# A minibinder against a YbjQ family protein

The target is a YbjQ family protein from an uncultured Litoreibacter species.

Target sequence: MIISTTHSIENRPITTYHGLVFSEVVMGSNFMRDIIVRFTDFFGGRSGQIEWKLNQAREIALKDIREKAQKAGGNAIVGVQVLSGGGRMISVSIQGTAVTVDAAK

Starting binder sequence: SMDKLIALFYELRERVKNGEISPASAHFLLLQLTEEAEKSKRVSEDMKKKLARYEAKLKAARGHLTPEVVAGFISEFIELLKEVQAAN

Structure prediction before any mutation:
Amino acid sequence: MIISTTHSIENRPITTYHGLVFSEVVMGSNFMRDIIVRFTDFFGGRSGQIEWKLNQAREIALKDIREKAQKAGGNAIVGVQVLSGGGRMISVSIQGTAVTVDAAK
Amino acid sequence: SMDKLIALFYELRERVKNGEISPASAHFLLLQLTEEAEKSKRVSEDMKKKLARYEAKLKAARGHLTPEVVAGFISEFIELLKEVQAAN
Repeated sequence: MIISTTHSIENRPITTYHGLVFSEVVMGSNFMRDIIVRFTDFFGGRSGQIEWKLNQAREIALKDIREKAQKAGGNAIVGVQVLSGGGRMISVSIQGTAVTVDAAK
Repeated sequence: SMDKLIALFYELRERVKNGEISPASAHFLLLQLTEEAEKSKRVSEDMKKKLARYEAKLKAARGHLTPEVVAGFISEFIELLKEVQAAN
């Protein structure tokens, strides 16, 4: 799947607009950490590895909008914007328009 | 304790419903924790089969993550935790 910040993909005309796709991921929560630590205390495992994976907020959000675009019948996402929030909690929001583009050439 | 862990999952469900925690974040957490539970020596082979089915449903829901869908997955995970608790 093509994911682009541009409104179009050169030489690949948009044939269908499938609509907005959006994802927001909030990371660094003490609450989420408490769940992970208590879970691994009972079941085993390495809480730091799970926390590290959850800190991949951009990758999680990108995977989510790609899946949403595929389910909508799209082969590309255009006009992609990534917004990151700071403060006490880290958040990443990603939005774009799911489309179908023609084959190259 | 398992009682405290279950209480945290009830709270997670409420925070997903009220928008404090995104469906994508909670879904990814559930996937990671389910994978860890499948490896655990504290979990019976019958329960590991149930966890594998649960994991497959989690993966199939990718692209359809709404607060309602994820709250349902959290409720199902709570029931799985209660089964593990009863067995231990």

Every structure and binding outcome described here comes from computational prediction, not from measurement.

## Around the target's phenylalanine-rich helix

The first design puts threonine in place of the binder's Ser25, which hydrogen-bonds to the backbone of target Val26, and lysine in place of Arg42, which rests on target Phe42 and bonds to its backbone. In this mutant, predicted binding is preserved. Both new residues keep the old contacts, and the starting sequence remains the working design.

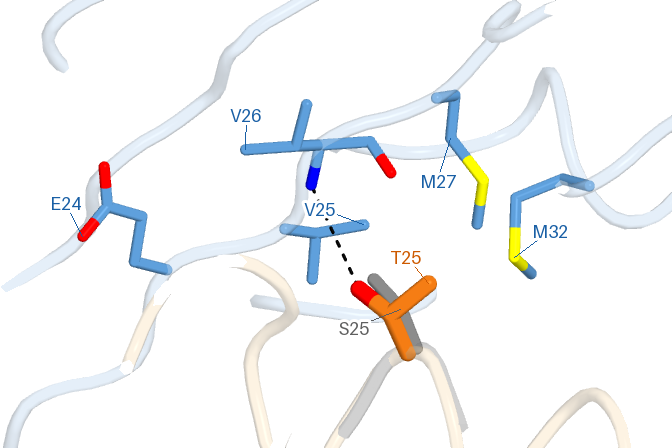
Threonine (orange) in place of binder Ser25 (gray), with target Glu24, Val25, Val26, Met27 and Met32 in blue. The close-ups each come from a single predicted structure, whose polar contacts are dashed; some don't hold up in repeat predictions, and the text doesn't count them.

Next the binder takes tyrosine in place of Phe77, a helix 4 residue lying against target Phe39. No net effect on binding is predicted. The ring still meets Phe39, as binder Ala37 now does, so the hydroxyl seems merely tolerated.

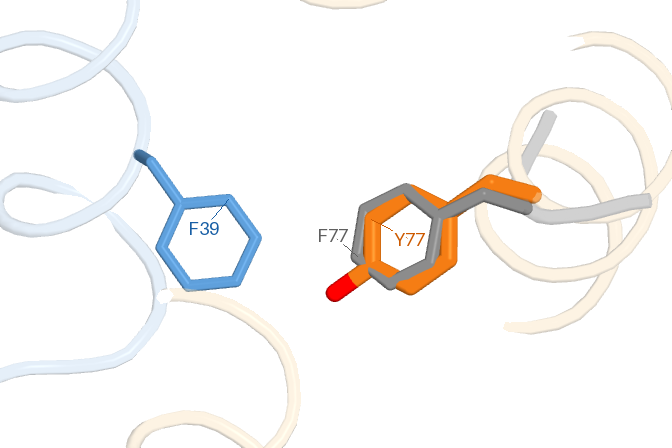
Tyrosine in place of binder Phe77, beside target Phe39.

Methionine in place of Glu38 and lysine in place of Glu55 alter two binder positions with no lasting target contact. The computed verdict is an equivalent binder. Neither new side chain engages the target, which probably explains the indifference.

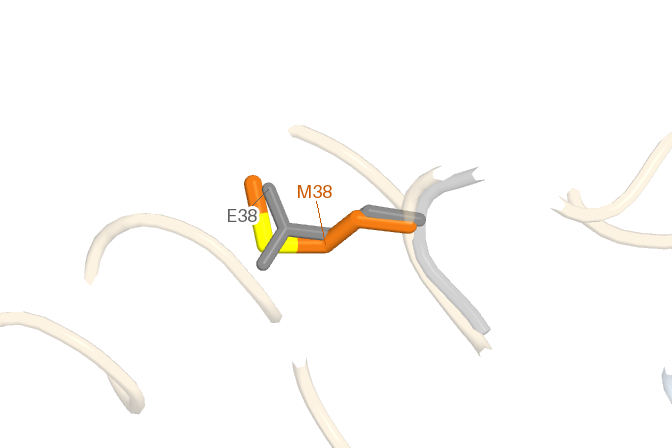
Methionine in place of binder Glu38, with no target residue near enough to draw.

On binder helix 1, Leu5 touches target Arg38 and Phe39, and Arg15 touches target Phe31. If phenylalanine goes in place of Leu5 and leucine in place of Arg15, binding is expected to go down. Leu15 keeps its contact and Phe5 adds target Ile35 and Phe42, but binder Met2, Leu8 and Leu12 lose target Phe43, Arg38 and Ile35, respectively. The ring may disturb its neighbours' packing, though either change could be responsible.

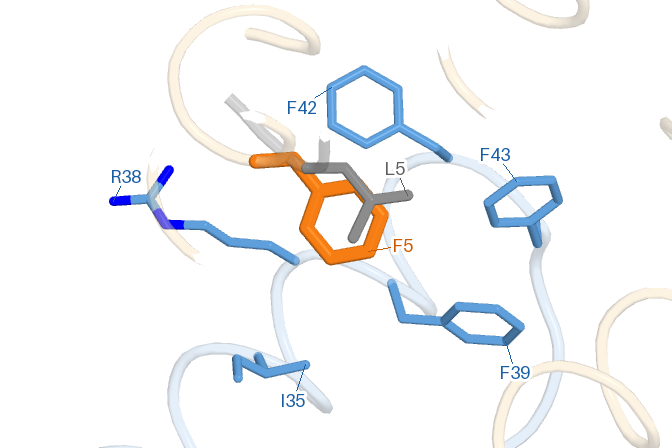
Phenylalanine in place of binder Leu5, among target Ile35, Arg38, Phe39, Phe42 and Phe43.

Valine in place of Ala37 and phenylalanine in place of Leu81 enlarge two binder residues that meet target Phe43. Put simply, the pair makes the binder stick less tightly in the prediction. Both now reach target Phe39 too, while binder Met2 loses target Phe43 and binder Asn88 loses target Phe42. Their combined bulk may crowd this patch.

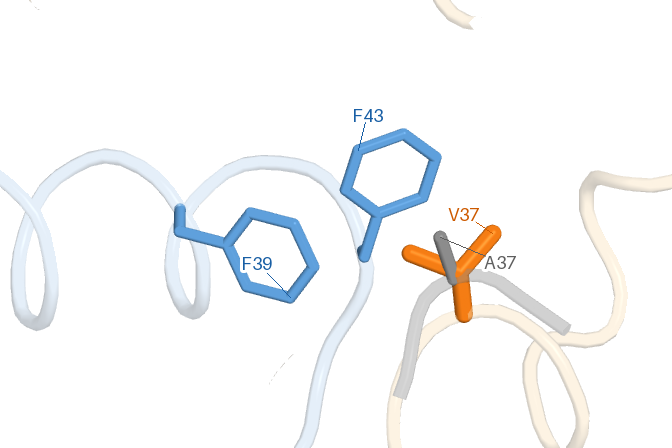
Valine in place of binder Ala37, with target Phe39 and Phe43.

Another design has glycine in place of Ser25, the partner of target Val26, and phenylalanine in place of Leu33, which leans on target Phe39. Modelled binding is preserved in this mutant. Gly25 gives up the hydrogen bond and only grazes target Val25, whereas Phe33 spreads across target Ile35, Ile36, Phe39 and Ile50. Gains and losses may cancel, and the working design is still the original.

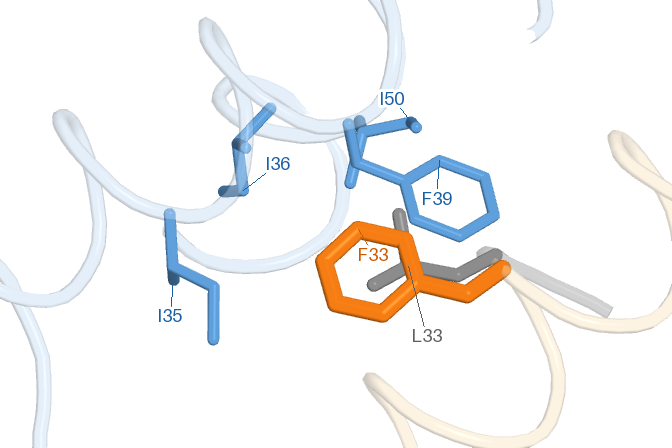
Phenylalanine in place of binder Leu33, with target Ile35, Ile36, Phe39 and Ile50.

## Along binder helix 2

The binder now receives arginine in place of Glu36, which lies against target Ile50. What follows is a large predicted enhancement, and this becomes the working design. Arg36 settles on target Phe39. Further along the helix, binder His27 gains target Ile60, and binder Phe28 trades target Lys53 and Leu54 for Val25 and Met27. A carboxylate may suit this region of nonpolar side chains and loop backbone poorly, and replacing it appears to let the helix seat differently.

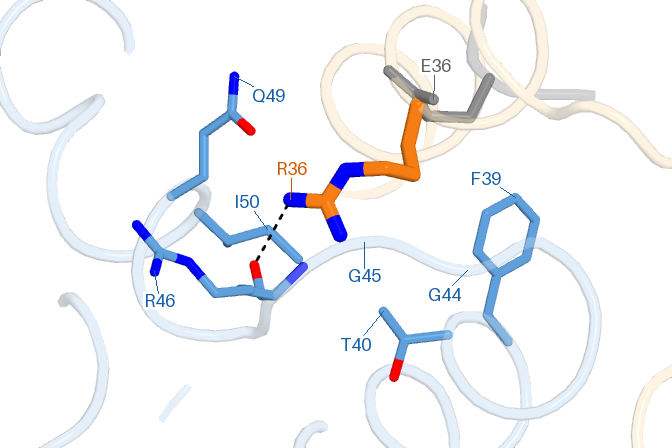
Arginine in place of binder Glu36, near target Phe39, Gly44, Gly45, Arg46 and Ile50.

On that background come proline in place of Ala24 and lysine in place of Gln32. The alanine only brushes target Ser23 to Val25, Ile60 and Asp64, while the glutamine hydrogen-bonds to target Gln56. The predicted verdict is an improved binder, and both changes join the working design. Pro24 rests on target Asp64. Lys32 keeps the Gln56 bond, lies along target Ile50 and Trp52, and bonds to the backbone of target Glu51. Proline may steady the start of the helix while lysine supplies a nonpolar stem and a hydrogen-bonding tip, but this design cannot divide the credit.

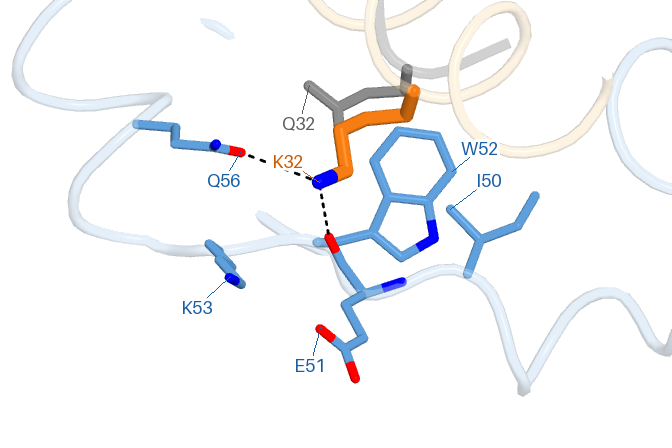
Lysine in place of binder Gln32, with target Ile50, Glu51, Trp52, Lys53 and Gln56.

In the working design, Ser25 bonds to the backbone of target Glu24 and Val26, and Arg36 touches target Phe39 and bonds to the backbone of target Gly44. If threonine is put in place of Ser25 and histidine in place of Arg36, predicted binding falls steeply. His36 keeps both of arginine's contacts and adds target Thr40 and Ile50, but Thr25 loses the Glu24 bond, and binder His27 and Phe28 lose target Ile60 and Val25. Threonine was harmless earlier, which casts suspicion on histidine, although the starting binder had no such Glu24 bond to lose.

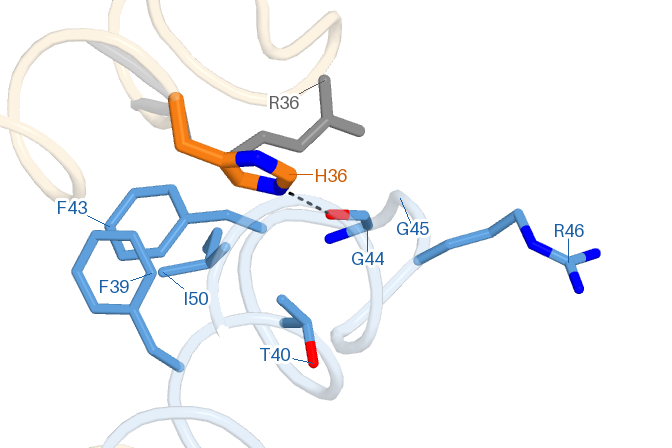
Histidine in place of binder Arg36, with the old binder overlaid on the new pose, near target Phe39, Thr40, Gly44 and Ile50.

Threonine in place of Pro24 alters the binder residue resting on target Asp64. In short, the binder is predicted to hold far less tightly. Thr24 touches target Ile60 and Asp64 and even hydrogen-bonds to the latter, so contacts do not explain the drop. Proline's value may lie in its constrained backbone, which neither alanine nor threonine offers.

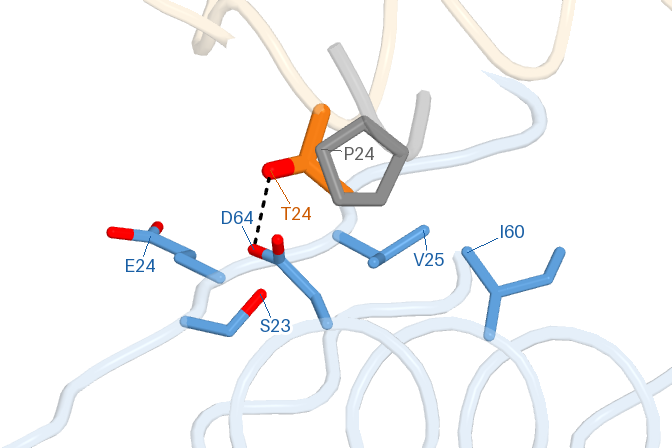
Threonine in place of binder Pro24, with target Ser23, Glu24, Val25, Ile60 and Asp64.

## Opposite target Arg38 and Phe39

Isoleucine in place of Leu5 reshapes a binder side chain touching target Arg38 and Phe39. The mutant's computed binding is preserved. Ile5 keeps both and adds target Phe42, while binder Leu8 loses Arg38 and binder Asn88 loses Phe42. Packing seems simply redistributed, and the change is not kept.

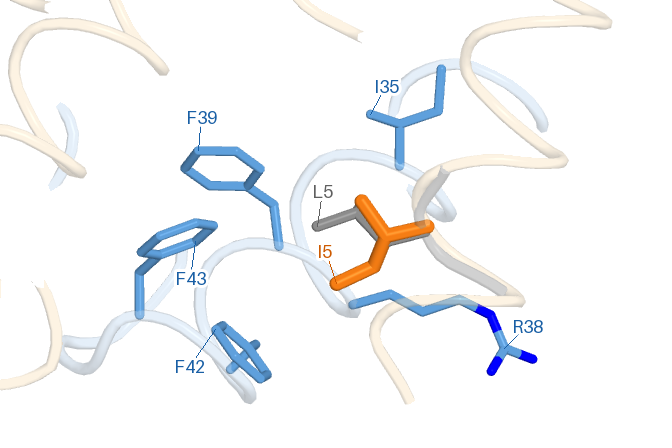
Isoleucine in place of binder Leu5, among target Ile35, Arg38, Phe39, Phe42 and Phe43.

The binder is next given phenylalanine in place of Lys4, which sits against the like-charged target Arg38, and isoleucine in place of Ala37, which meets target Phe39 and Phe43. No net effect follows for predicted binding. Both keep their partners and the charge pairing disappears, but binder Ser40 loses its backbone bond to target Phe43 as binder Arg36 gains one. The repulsion may be minor, or its relief offset.

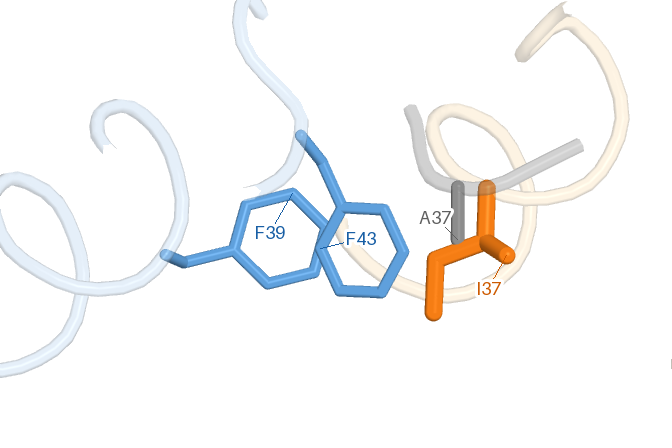
Isoleucine in place of binder Ala37, with target Phe39 and Phe43.

Glutamate in place of Leu5 comes together with asparagine in place of Arg36. Both old residues touch target Phe39, with the leucine also on target Arg38 and the arginine bonded to target Gly44. The modelled verdict is an equivalent binder, so the working design stands. Glu5 keeps only Arg38, Asn36 moves to target Ile50, and binder Phe9 picks up Phe39. Position 36 apparently need not be positive, although attraction between Glu5 and target Arg38 could mask a cost.

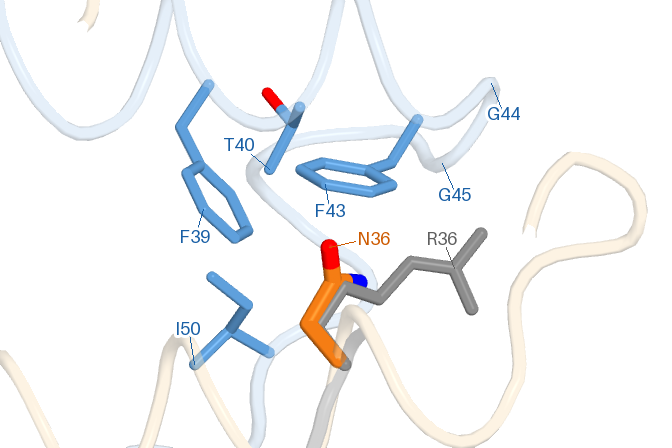
Asparagine in place of binder Arg36, near target Phe39, Phe43, Gly44, Gly45 and Ile50.

## Around target Trp52 and Met27

Binder Lys32 engages target Ile50, Glu51, Trp52 and Gln56, and binder Arg36 engages target Phe39 and Gly44. With methionine in place of Lys32 and glutamate in place of Arg36, binding is expected to go down sharply. Binder Met32 touches target Ile50 and Lys53, Glu36 returns to Ile50, and neither makes the former hydrogen bonds. Binder Ser25 also loses target Glu24, and binder His27 loses target Ile60. Both changes plausibly help unseat the helix.

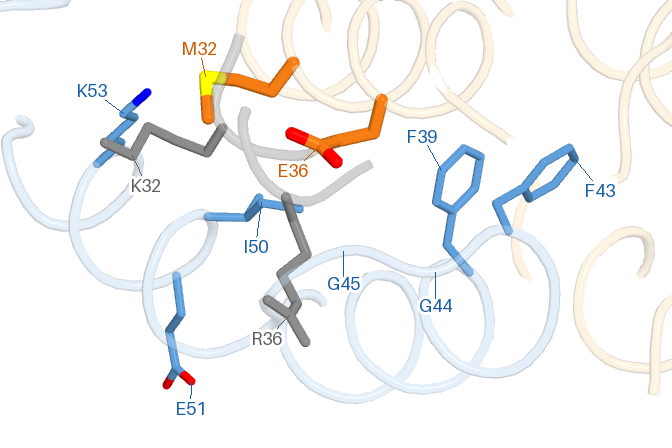
Methionine in place of binder Lys32 and glutamate in place of Arg36, with target Phe39, Gly44, Ile50, Glu51 and Lys53.

The next design has valine in place of Leu12, which touches target Phe31 and Ile35, and glutamine in place of Phe28, whose ring sits among target Val25, Met27, Trp52, Gln56, Ala57, Ile60 and Ile90. Put simply, this binder is predicted to stick less tightly. Val12 keeps only Phe31, and Gln28 only Met27 and Ile60. The shorter valine and the polar amide both give up nonpolar packing, so either could account for the decline.

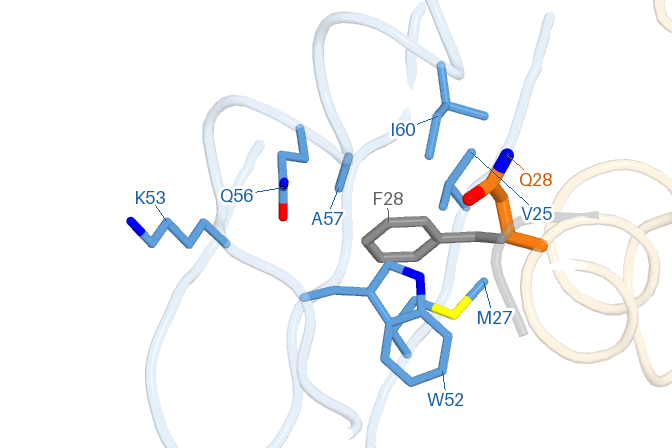
Glutamine in place of binder Phe28, with target Val25, Met27, Trp52, Gln56, Ala57 and Ile60.

Valine in place of Lys32 is then tried alone, at the binder position beside target Ile50 to Trp52 and Gln56. Predicted binding is greatly diminished in this mutant. Val32 meets target Lys53 and Leu54 instead, and binder Ser25 again loses its bond to target Glu24. A new salt bridge from binder Glu35 to target Lys53 does not compensate. Lysine's reach and hydrogen bonds probably matter, and valine is also a poorer helix former.

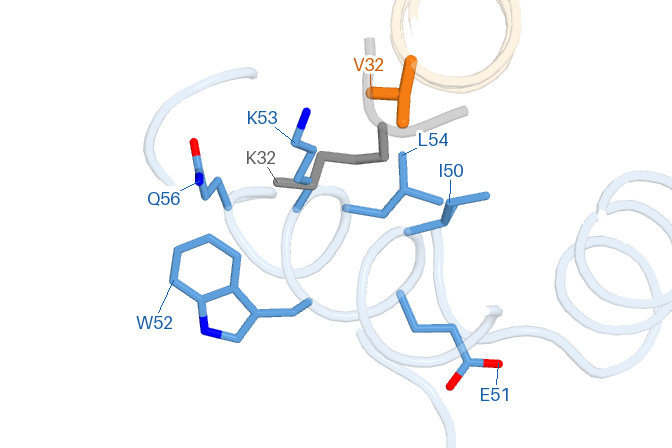
Valine in place of binder Lys32, with target Ile50, Glu51, Trp52, Lys53, Leu54 and Gln56.

The binder is changed by methionine in place of Leu29, which nestles against target Met27, Met32, Ile35 and Ile36. No net effect on binding is computed. Met29 keeps the same partners, though binder Ile21 loses target Met32. A nonpolar chain of similar size seems to serve equally well, and the change is not kept.

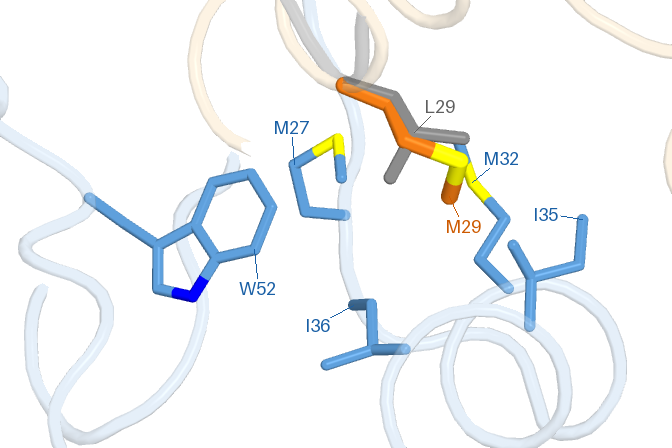
Methionine in place of binder Leu29, with target Met27, Met32, Ile35, Ile36 and Trp52.

## The whole interface

The best design overall carries Pro24, Lys32 and Arg36, and is predicted to bind far better than the starting binder, with a confidently modelled interface.

Final binder sequence: SMDKLIALFYELRERVKNGEISPPSAHFLLLKLTERAEKSKRVSEDMKKKLARYEAKLKAARGHLTPEVVAGFISEFIELLKEVQAAN

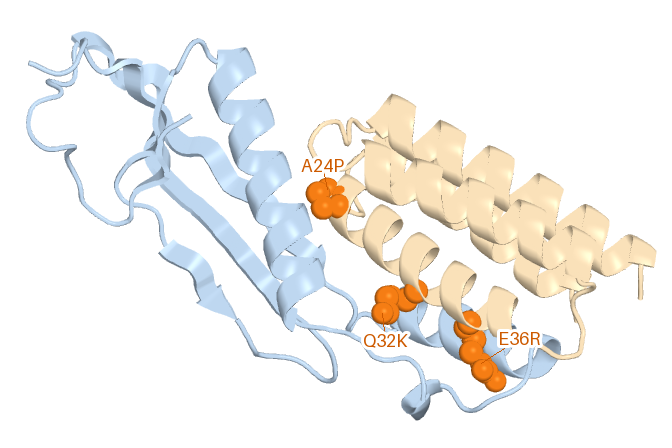
The whole final complex, with the target in pale blue, the binder in pale orange, and the changed side chains Pro24, Lys32 and Arg36 as orange spheres.

The predictions favor a largely nonpolar face over target Phe31, Ile35, Phe39, Phe42 and Phe43, supplied here by binder residues such as Leu8, Leu12, Leu29, Leu33, Phe77 and Leu81. The gains, however, all come from binder helix 2. There the predictions prefer a rigid proline at 24, a long, hydrogen-bonding lysine at 32, and arginine at 36 against target Phe39 and the adjoining loop backbone, although asparagine at 36 does about as well alongside Glu5. They also support keeping binder Ser25 for its backbone bonds and an aromatic ring at 28 in the pocket around target Met27, Trp52 and Ile60, though neither position is changed alone.

The clearest things to avoid are threonine at 24, valine at 32 and glutamate at 36. Paired changes also warn, less certainly, against histidine at 36, methionine at 32, larger rings at 5 and 81, and reduced nonpolar packing at 12 and 28. Extra contacts at one position do not ensure better predicted binding, so each change is best judged together with what happens to the rest of the interface.